A lone phenylalanine, the only aromatic residue of the site, sat on a helix near the N-terminus of DNA maturase A from Enterobacteria phage T3, among leucines, methionines and a scattering of charged side chains.

The target sequence was: MEVDKSLIAFLEMLDTAMAQRMLADLANDEKRTPQLYNAINKLLDRHKFQIGKLQPDVHILGGLAGALEEYKEKVGDNGLTDDDIYTLQ

The starting design, a helical minibinder of 88 residues, was: SISDKELAKEFKRHGKIALKAAENGDPNADLYAEAMIDHLDEMRDMLDIFGSKEILEAIEEVLEQIKKYKKDEKLDDILEEVRKYLNQ

In silico complex, binder last:
């Protein structure tokens, strides 16, 4: 029981740290690539898919979702790979 | 916000907790290992986003600890990828 609670808290922290680094990369012109936006889309899809297990910081995920929506408005969904469009089950 | 050093420290701390549980025969150790392996496997193609030698070395250390008590092909694949990034 204690191990399970501690692991859940750690995995949420890991997802939060990942999202924070993606946010920082969005501010870096060299790292703001289609690959970064694909990674963001995968993280957001996994979060929806895994909500029952993990709850990343929703404030940070909101920032990623906003940046992704701005990107989609500029380039359309063609800027994302087919892998990022599919929903995992 | 958590630094690379603090995140690496947390990886290692959780790895030690799981290893100690495994040595005591605690079934939670297997659940811990499975959750860690599956989570890292889903992030495998994002390992360069971690970007830090400290974090990648901590992941390598934790996965080597898990390998002592759990066989998993995903674990071996993740270790190979982590070492690839560490060697550049």
């Amino acid at each position: 029981m204690e191990v399970d609670k501690s692991l859940i808290a750690f995995l949420e922290m890991l997802d939060t740290a990942m999202a924070q680094r993606m946010l920082a990369d969005l501010a870096n012109d060299e790292k703001r690539t289609p690959q970064l936006y694909n990674a963001i889309n995968k993280l957001l899809d996994r979060h929806k898919f895994q909500i029952g297990k993990l709850q990343p910081d929703v404030h940070i995920l909101g920032g990623l979702a906003g940046a992704l929506e701005e990107y989609k408005e500029k380039v359309g969904d063609n800027g994302l790979t087919d892998d990022d469009i599919y929903t995992l089950q | 916000s958590i630094s690379d050093k603090e995140l690496a420290k947390e990886f290692k701390r959780h790895g030690k907790i799981a290893l100690k549980a495994a040595e005591n025969g605690d079934p939670n150790a297997d659940l811990y290992a499975e959750a860690m392996i599956d989570h890292l496997d889903e992030m495998r193609d994002m390992l360069d986003i971690f970007g830090s030698k400290e974090i990648l070395e901590a992941i390598e250390e934790v996965l080597e600890q898990i390998k002592k008590y759990k066989k998993d092909e995903k674990l071996d694949d993740i270790l190979e990828e982590v070492r690839k990034y560490l060697n550049q």

Nothing here was measured: all structures were predictions, and each outcome came from comparing computed interfaces. Every trial introduced mutations into the template, meaning the best design up to that point.

Trial 1 combined Ser3Lys, in the binder's opening loop, with Tyr32Trp in helix 2, and was predicted to be tolerated. Neither the starting design nor the variant could be placed reliably on the target, so there were no contacts by which to judge the added charge or the larger ring. The template was unchanged.

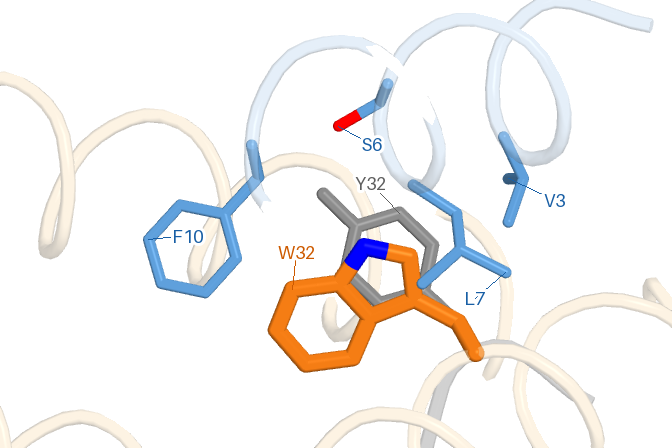
Tyr32Trp is shown near target Val3, Ser6, Leu7 and Phe10, with the old side chain gray, the new one orange and target residues blue. Dashes in these pictures mark polar contacts in a single prediction; some don't hold up in repeat predictions, and the text doesn't count them.

Trial 2 made Glu10Tyr and Phe11Met in helix 1 and Ile55Asp in helix 3, and the predicted effect was negative. The binding mode remained undefined. Replacing a hydrophobic helix residue with aspartate can destabilize a fold, but that was only one possible cause. The mutations were dropped.

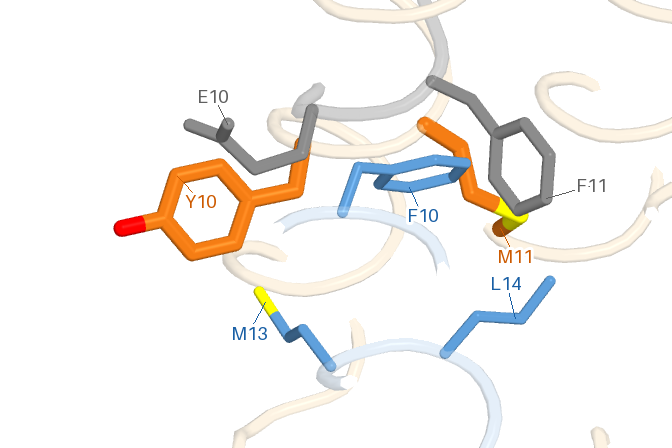
Glu10Tyr and Phe11Met appear with target Phe10, Met13 and Leu14.

Trial 3 brought together His14Ala in helix 1, Tyr32Leu and Ala35Tyr in helix 2, and the loop mutation Phe50Glu. The set was predicted to be damaging and was discarded. It redistributed ring-bearing side chains and added a charge, but without a dependable model of the complex the decline could not be traced.

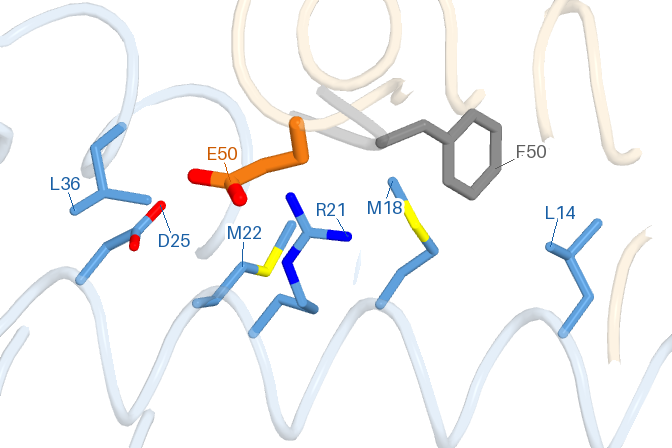
Phe50Glu is drawn among target Leu14, Met18, Arg21, Met22, Asp25 and Leu36.

Trial 4, with Ile2Leu in the opening loop and Phe11Leu in helix 1, left predicted binding about level. Both positions stayed hydrophobic, and the binder still had no settled place on the target. The starting design remained the template.

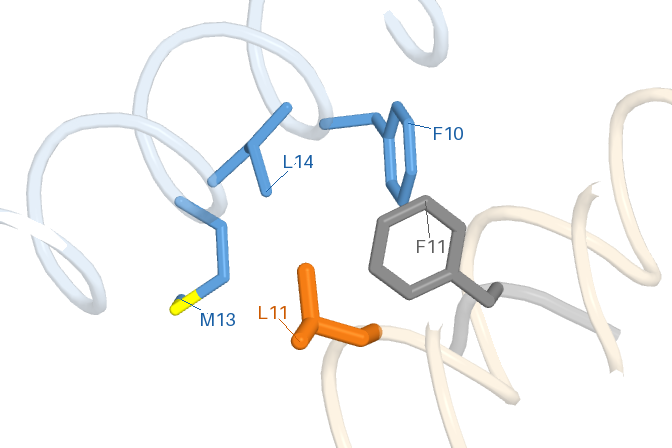
Phe11Leu is shown beside target Phe10, Met13 and Leu14.

Trial 5 introduced Asp4Trp in helix 1, Asn28Met in helix 2 and Met46Val in the loop after it, with a neutral predicted effect. Exchanging polar side chains for greasy ones at positions 4 and 28 did not produce a trustworthy complex, and nothing was kept.

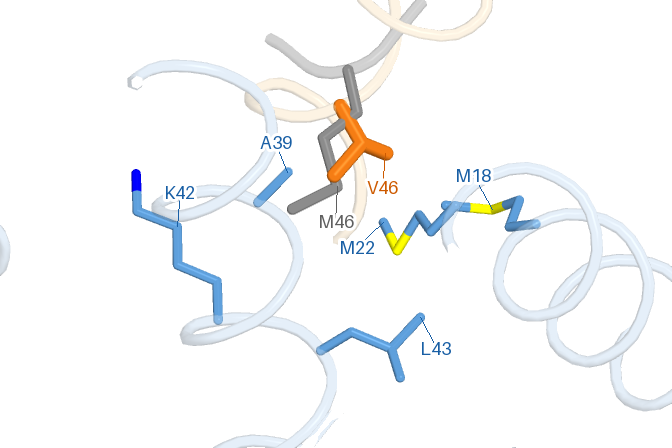
Met46Val appears with target Met18, Met22, Ala39, Lys42 and Leu43.

Trial 6 paired Ala21Met in helix 1 with Glu34Lys in helix 2, and was predicted to be slightly advantageous. The binder could now be placed on the target, yet neither new residue touched it consistently, so their contacts did not explain the gain. The methionine may have improved the binder's own packing, or the charge reversal may have suited a target that is acidic overall. Both mutations entered the template.

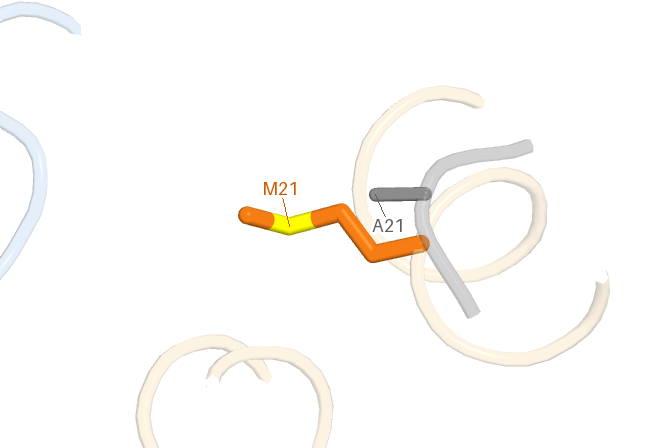
Ala21Met is shown with no target residue near enough to draw.

Trial 7 made Asp4Asn in helix 1 and Val62Ala in helix 3, which together were predicted to boost binding. Binder Asp4 had formed a salt bridge with target Arg21, and the similarly sized but neutral asparagine made a hydrogen bond to it instead. Position 62 had no lasting contact before or after, while binder Phe11 gained packing against target Leu14. The benefit may have come from better seating of helix 1, though neither mutation was tested alone. Both were carried forward.

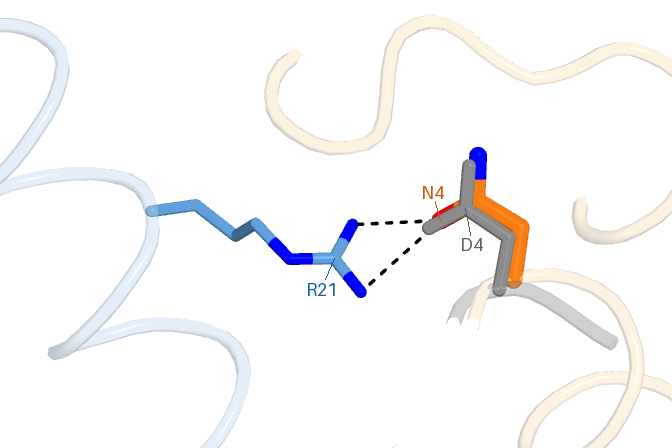
Asp4Asn is drawn with target Arg21.

Trial 8 joined Ser1Met at the binder's N-terminus to His14Val, and was predicted to be tolerated. Serine had only grazed target Gln20, whereas methionine lay against Gln20 and Arg21. Valine kept the histidine's contact with target Phe10 but lost Ser6. Elsewhere, the binder gained packing on target Met1 and Val3 and gave up some on Asp4 and Met22. These exchanges seemed to cancel, and the template stood.

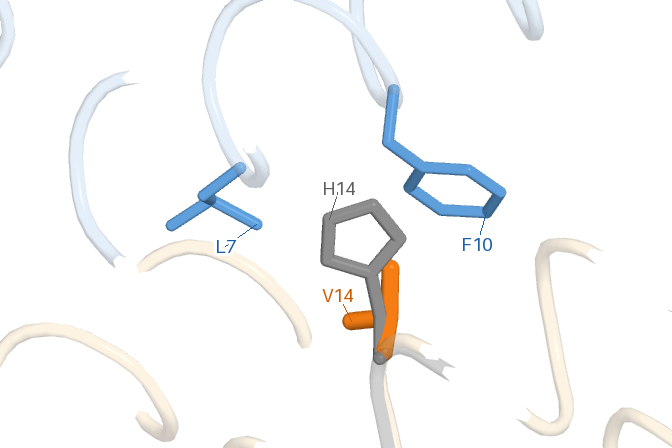
His14Val is shown with target Leu7 and Phe10, the old binder superimposed on the new pose.

Trial 9 combined Ser3Trp with His39Leu and Met43Asn in helix 2, and the predicted effect was strongly negative. Binder Ser3 had merely brushed target Arg21, but His39 had packed against target Leu11 and Arg46 and hydrogen-bonded to Asp15 and Arg46, while binder Met43 had rested on target Met18. The variant could no longer be positioned reliably and was rejected. Leucine has no side-chain hydrogen-bonding groups and asparagine is a poor partner for methionine, so either helix 2 mutation could have contributed.

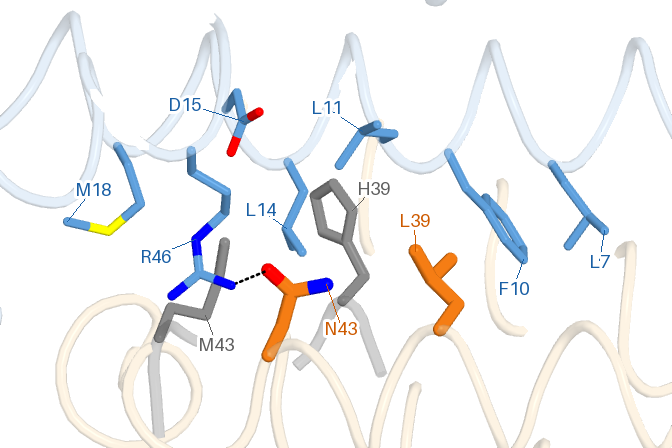
His39Leu and Met43Asn appear with target residues including Leu11, Asp15, Met18 and Arg46.

Trial 10 tried Ser1Met again, this time with Phe11Ile, and predicted binding hardly moved. The methionine leaned on target Gln20, and isoleucine reached target Phe10 and Leu14 just as the ring had. Nearby contacts shuffled, with binder Leu7 trading target Leu14 for Ala17. Position 11 therefore appeared to accept a nonaromatic hydrophobic side chain, although neither mutation was adopted.

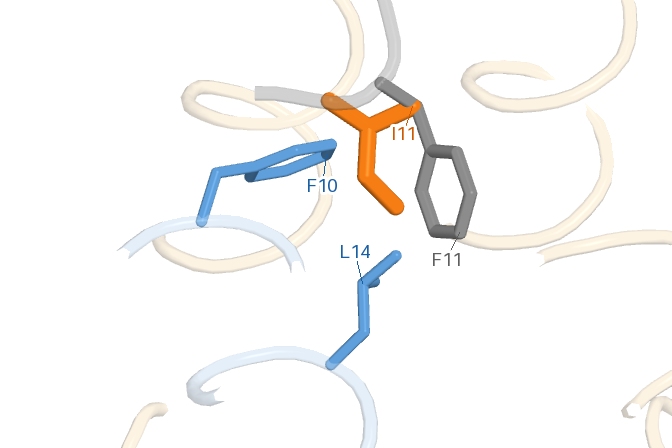
Phe11Ile is drawn beside target Phe10 and Leu14.

Trial 11 made Ser1Asn, Met43Ile and Phe50Leu, a set predicted to be tolerated. The asparagine hydrogen-bonded to target Gln20, while isoleucine lost the methionine's contact with target Met18 and only skimmed Leu14 and Arg46. Binder Phe50 had covered target Leu14, Ala17, Met18 and Arg21; the smaller leucine kept Met18 and made a backbone hydrogen bond with Arg21. New contacts from binder Ile2 to target Thr16 and Gln20 may have offset the thinner packing. The template was retained.

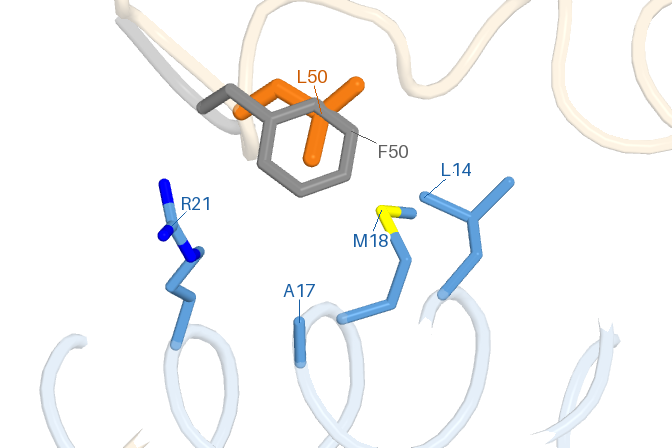
Phe50Leu is shown with target Leu14, Ala17, Met18 and Arg21.

Trial 12 grouped Phe11Ile, His39Leu and Phe50Glu, and was predicted to diminish binding greatly. No credible arrangement of the complex remained, and the set was discarded. Because Phe11Ile had been tolerated in trial 10, suspicion fell on the others. His39Leu again removed the polar ring facing target Asp15 and Arg46, and Phe50Glu put a charge where the binder had covered target Leu14 and Met18. Each had appeared in an earlier damaging trial, but neither was isolated.

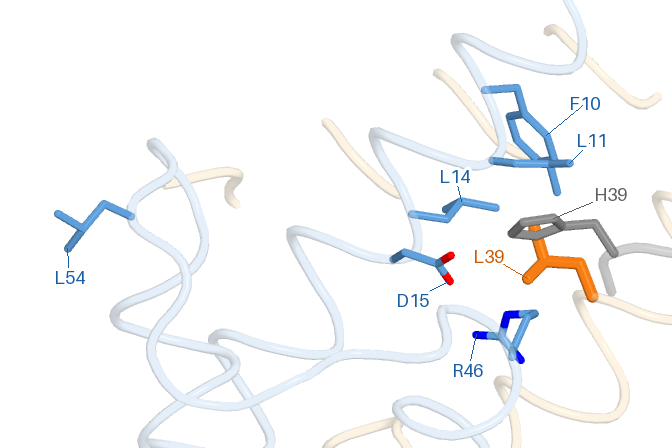
His39Leu appears with target residues including Leu11, Leu14, Asp15 and Arg46.

Trial 13 placed Phe11Leu and His14Leu together in helix 1, and was predicted to be severely damaging. Both original side chains had pressed on target Phe10, with binder Phe11 also reaching target Leu14 and His14 reaching target Ser6. The variant lost its defined binding mode and was dropped. Since isoleucine at 11 and valine at 14 had been tolerated separately, neither ring seemed indispensable. Losing both at once may have been too much, or leucine's shape may have fitted poorly.

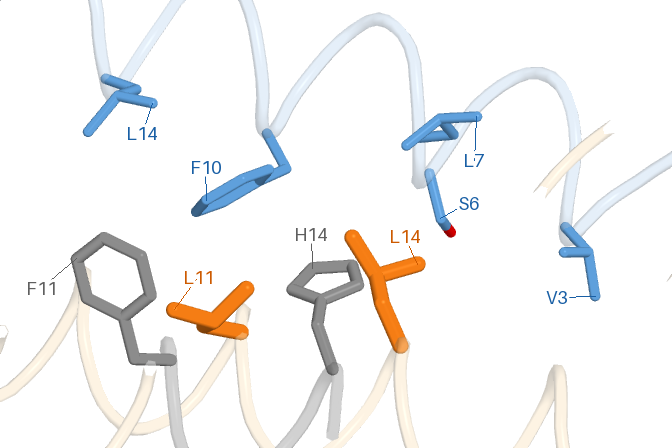
His14Leu and Phe11Leu are drawn with target Val3, Ser6, Leu7, Phe10 and Leu14.

Trial 14 made Asn4Glu and Ala35Ile, and the predicted effect was probably negative. Glutamate restored a salt bridge to target Arg21, and isoleucine contacted target Leu7 where alanine had met Val3. In the loop after helix 2, binder Ile49 lost target Met18 and Met22. Extra bulk at 35 might have nudged the binder aside, and the salt bridge brought no evident compensation. The template stayed as it was.

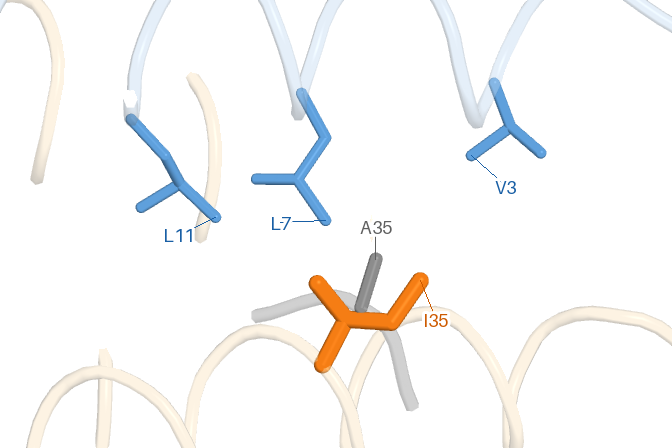
Ala35Ile is shown near target Val3, Leu7 and Leu11.

Trial 15 introduced Tyr32Phe, Met46Asp, Phe50Leu and, in helix 4, Glu73Pro. The combination was predicted to be advantageous. Aspartate preserved the methionine's contact with target Ala39 and added a salt bridge to Lys42. Binder Phe32, lacking the hydroxyl, kept target Leu7 but not Asp4. Binder Leu50 lay on target Leu14 and Met18 with a backbone hydrogen bond to Arg21, and position 73 stayed out of steady contact. Hydrogen bonds also appeared from binder Ile2 to target Gln20, through the backbone, and from His14 to target Ser6. The new charge pair offered a plausible explanation, but credit belonged to the whole set, which became the template.

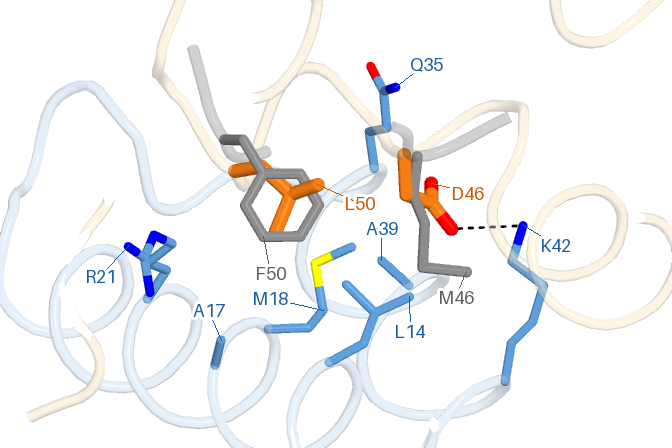
Phe50Leu and Met46Asp appear with target residues including Leu14, Met18, Arg21, Ala39 and Lys42.

Trial 16 made Met36Leu and Met43Ile in helix 2 and Ile59Met in helix 3, with a positive predicted effect. Leucine retained target Leu7, isoleucine kept target Met18 but not Leu14, and position 59 had no stable contact either way. Binder Leu7 gained target Met13 and Ala17, and His14 packed against target Ser6, although binder Glu42 lost its salt bridge to target Arg46. Branched side chains are less flexible than methionine and may have steadied the interface, but an internal effect of Met59 was also possible. All three were kept.

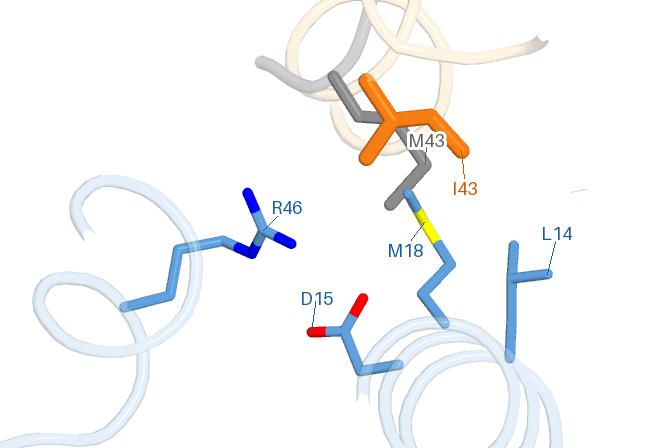
Met43Ile is drawn with target Leu14, Asp15, Met18 and Arg46.

Trial 17 paired Glu64Ile in helix 3 with Asn87Ala in helix 4, and was predicted to be neutral. Neither position engaged the target steadily before or after. Binder Pro27 picked up target Met1 and the bridge from binder Glu42 to target Arg46 returned, without apparent benefit, so the mutations were not retained.

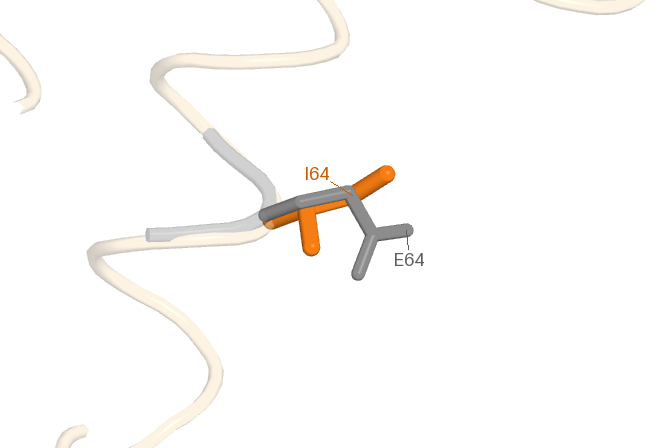
Glu64Ile is shown with no target residue within drawing range.

The best design overall came from trial 16 and was predicted to bind far better than the start. It carried Asp4Asn, Ala21Met, Tyr32Phe, Glu34Lys, Met36Leu, Met43Ile, Met46Asp, Phe50Leu, Ile59Met, Val62Ala and Glu73Pro.

Its sequence was: SISNKELAKEFKRHGKIALKMAENGDPNADLFAKALIDHLDEIRDDLDILGSKEILEAMEEALEQIKKYKKDPKLDDILEEVRKYLNQ

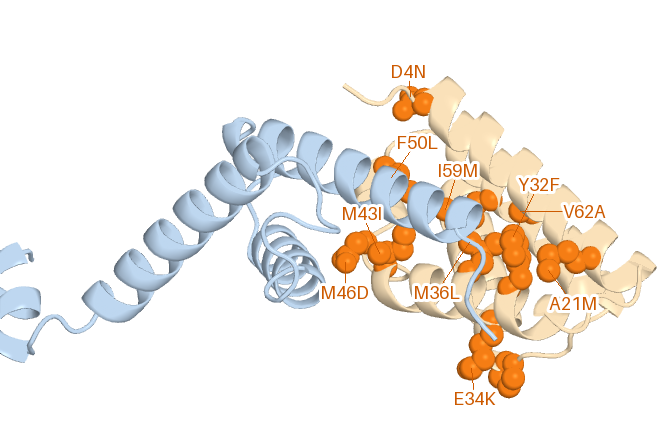
The whole final complex is shown with the target pale blue, the binder pale orange and side chains that differ from the start as orange spheres.

For this target, the predictions favored a long hydrophobic face laid along the helix bearing Phe10. Binder Ile2, Leu7 and Phe11 together covered target Phe10, Met13, Leu14 and Ala17. Binder Leu31, Phe32, Ala35 and Leu36 gathered around target Val3 and Leu7, while the branched aliphatic Ile43, Ile49 and Leu50 converged on target Met18. Around that face, the favored design supplied matched polar groups: His39 for target Asp15, Arg13 and His14 for target Ser6, a neutral Asn4 for target Arg21, and an acidic Asp46 for target Lys42.

The predictions disfavored combinations that put leucine at binder position 39, glutamate at 50, asparagine at 43, or leucines at both 11 and 14, and probably also glutamate at 4 with a bulkier residue at 35. Because mutations always came in groups, these preferences remained inferences, but they pointed toward keeping the central face nonpolar while preserving the polar partners along its edge.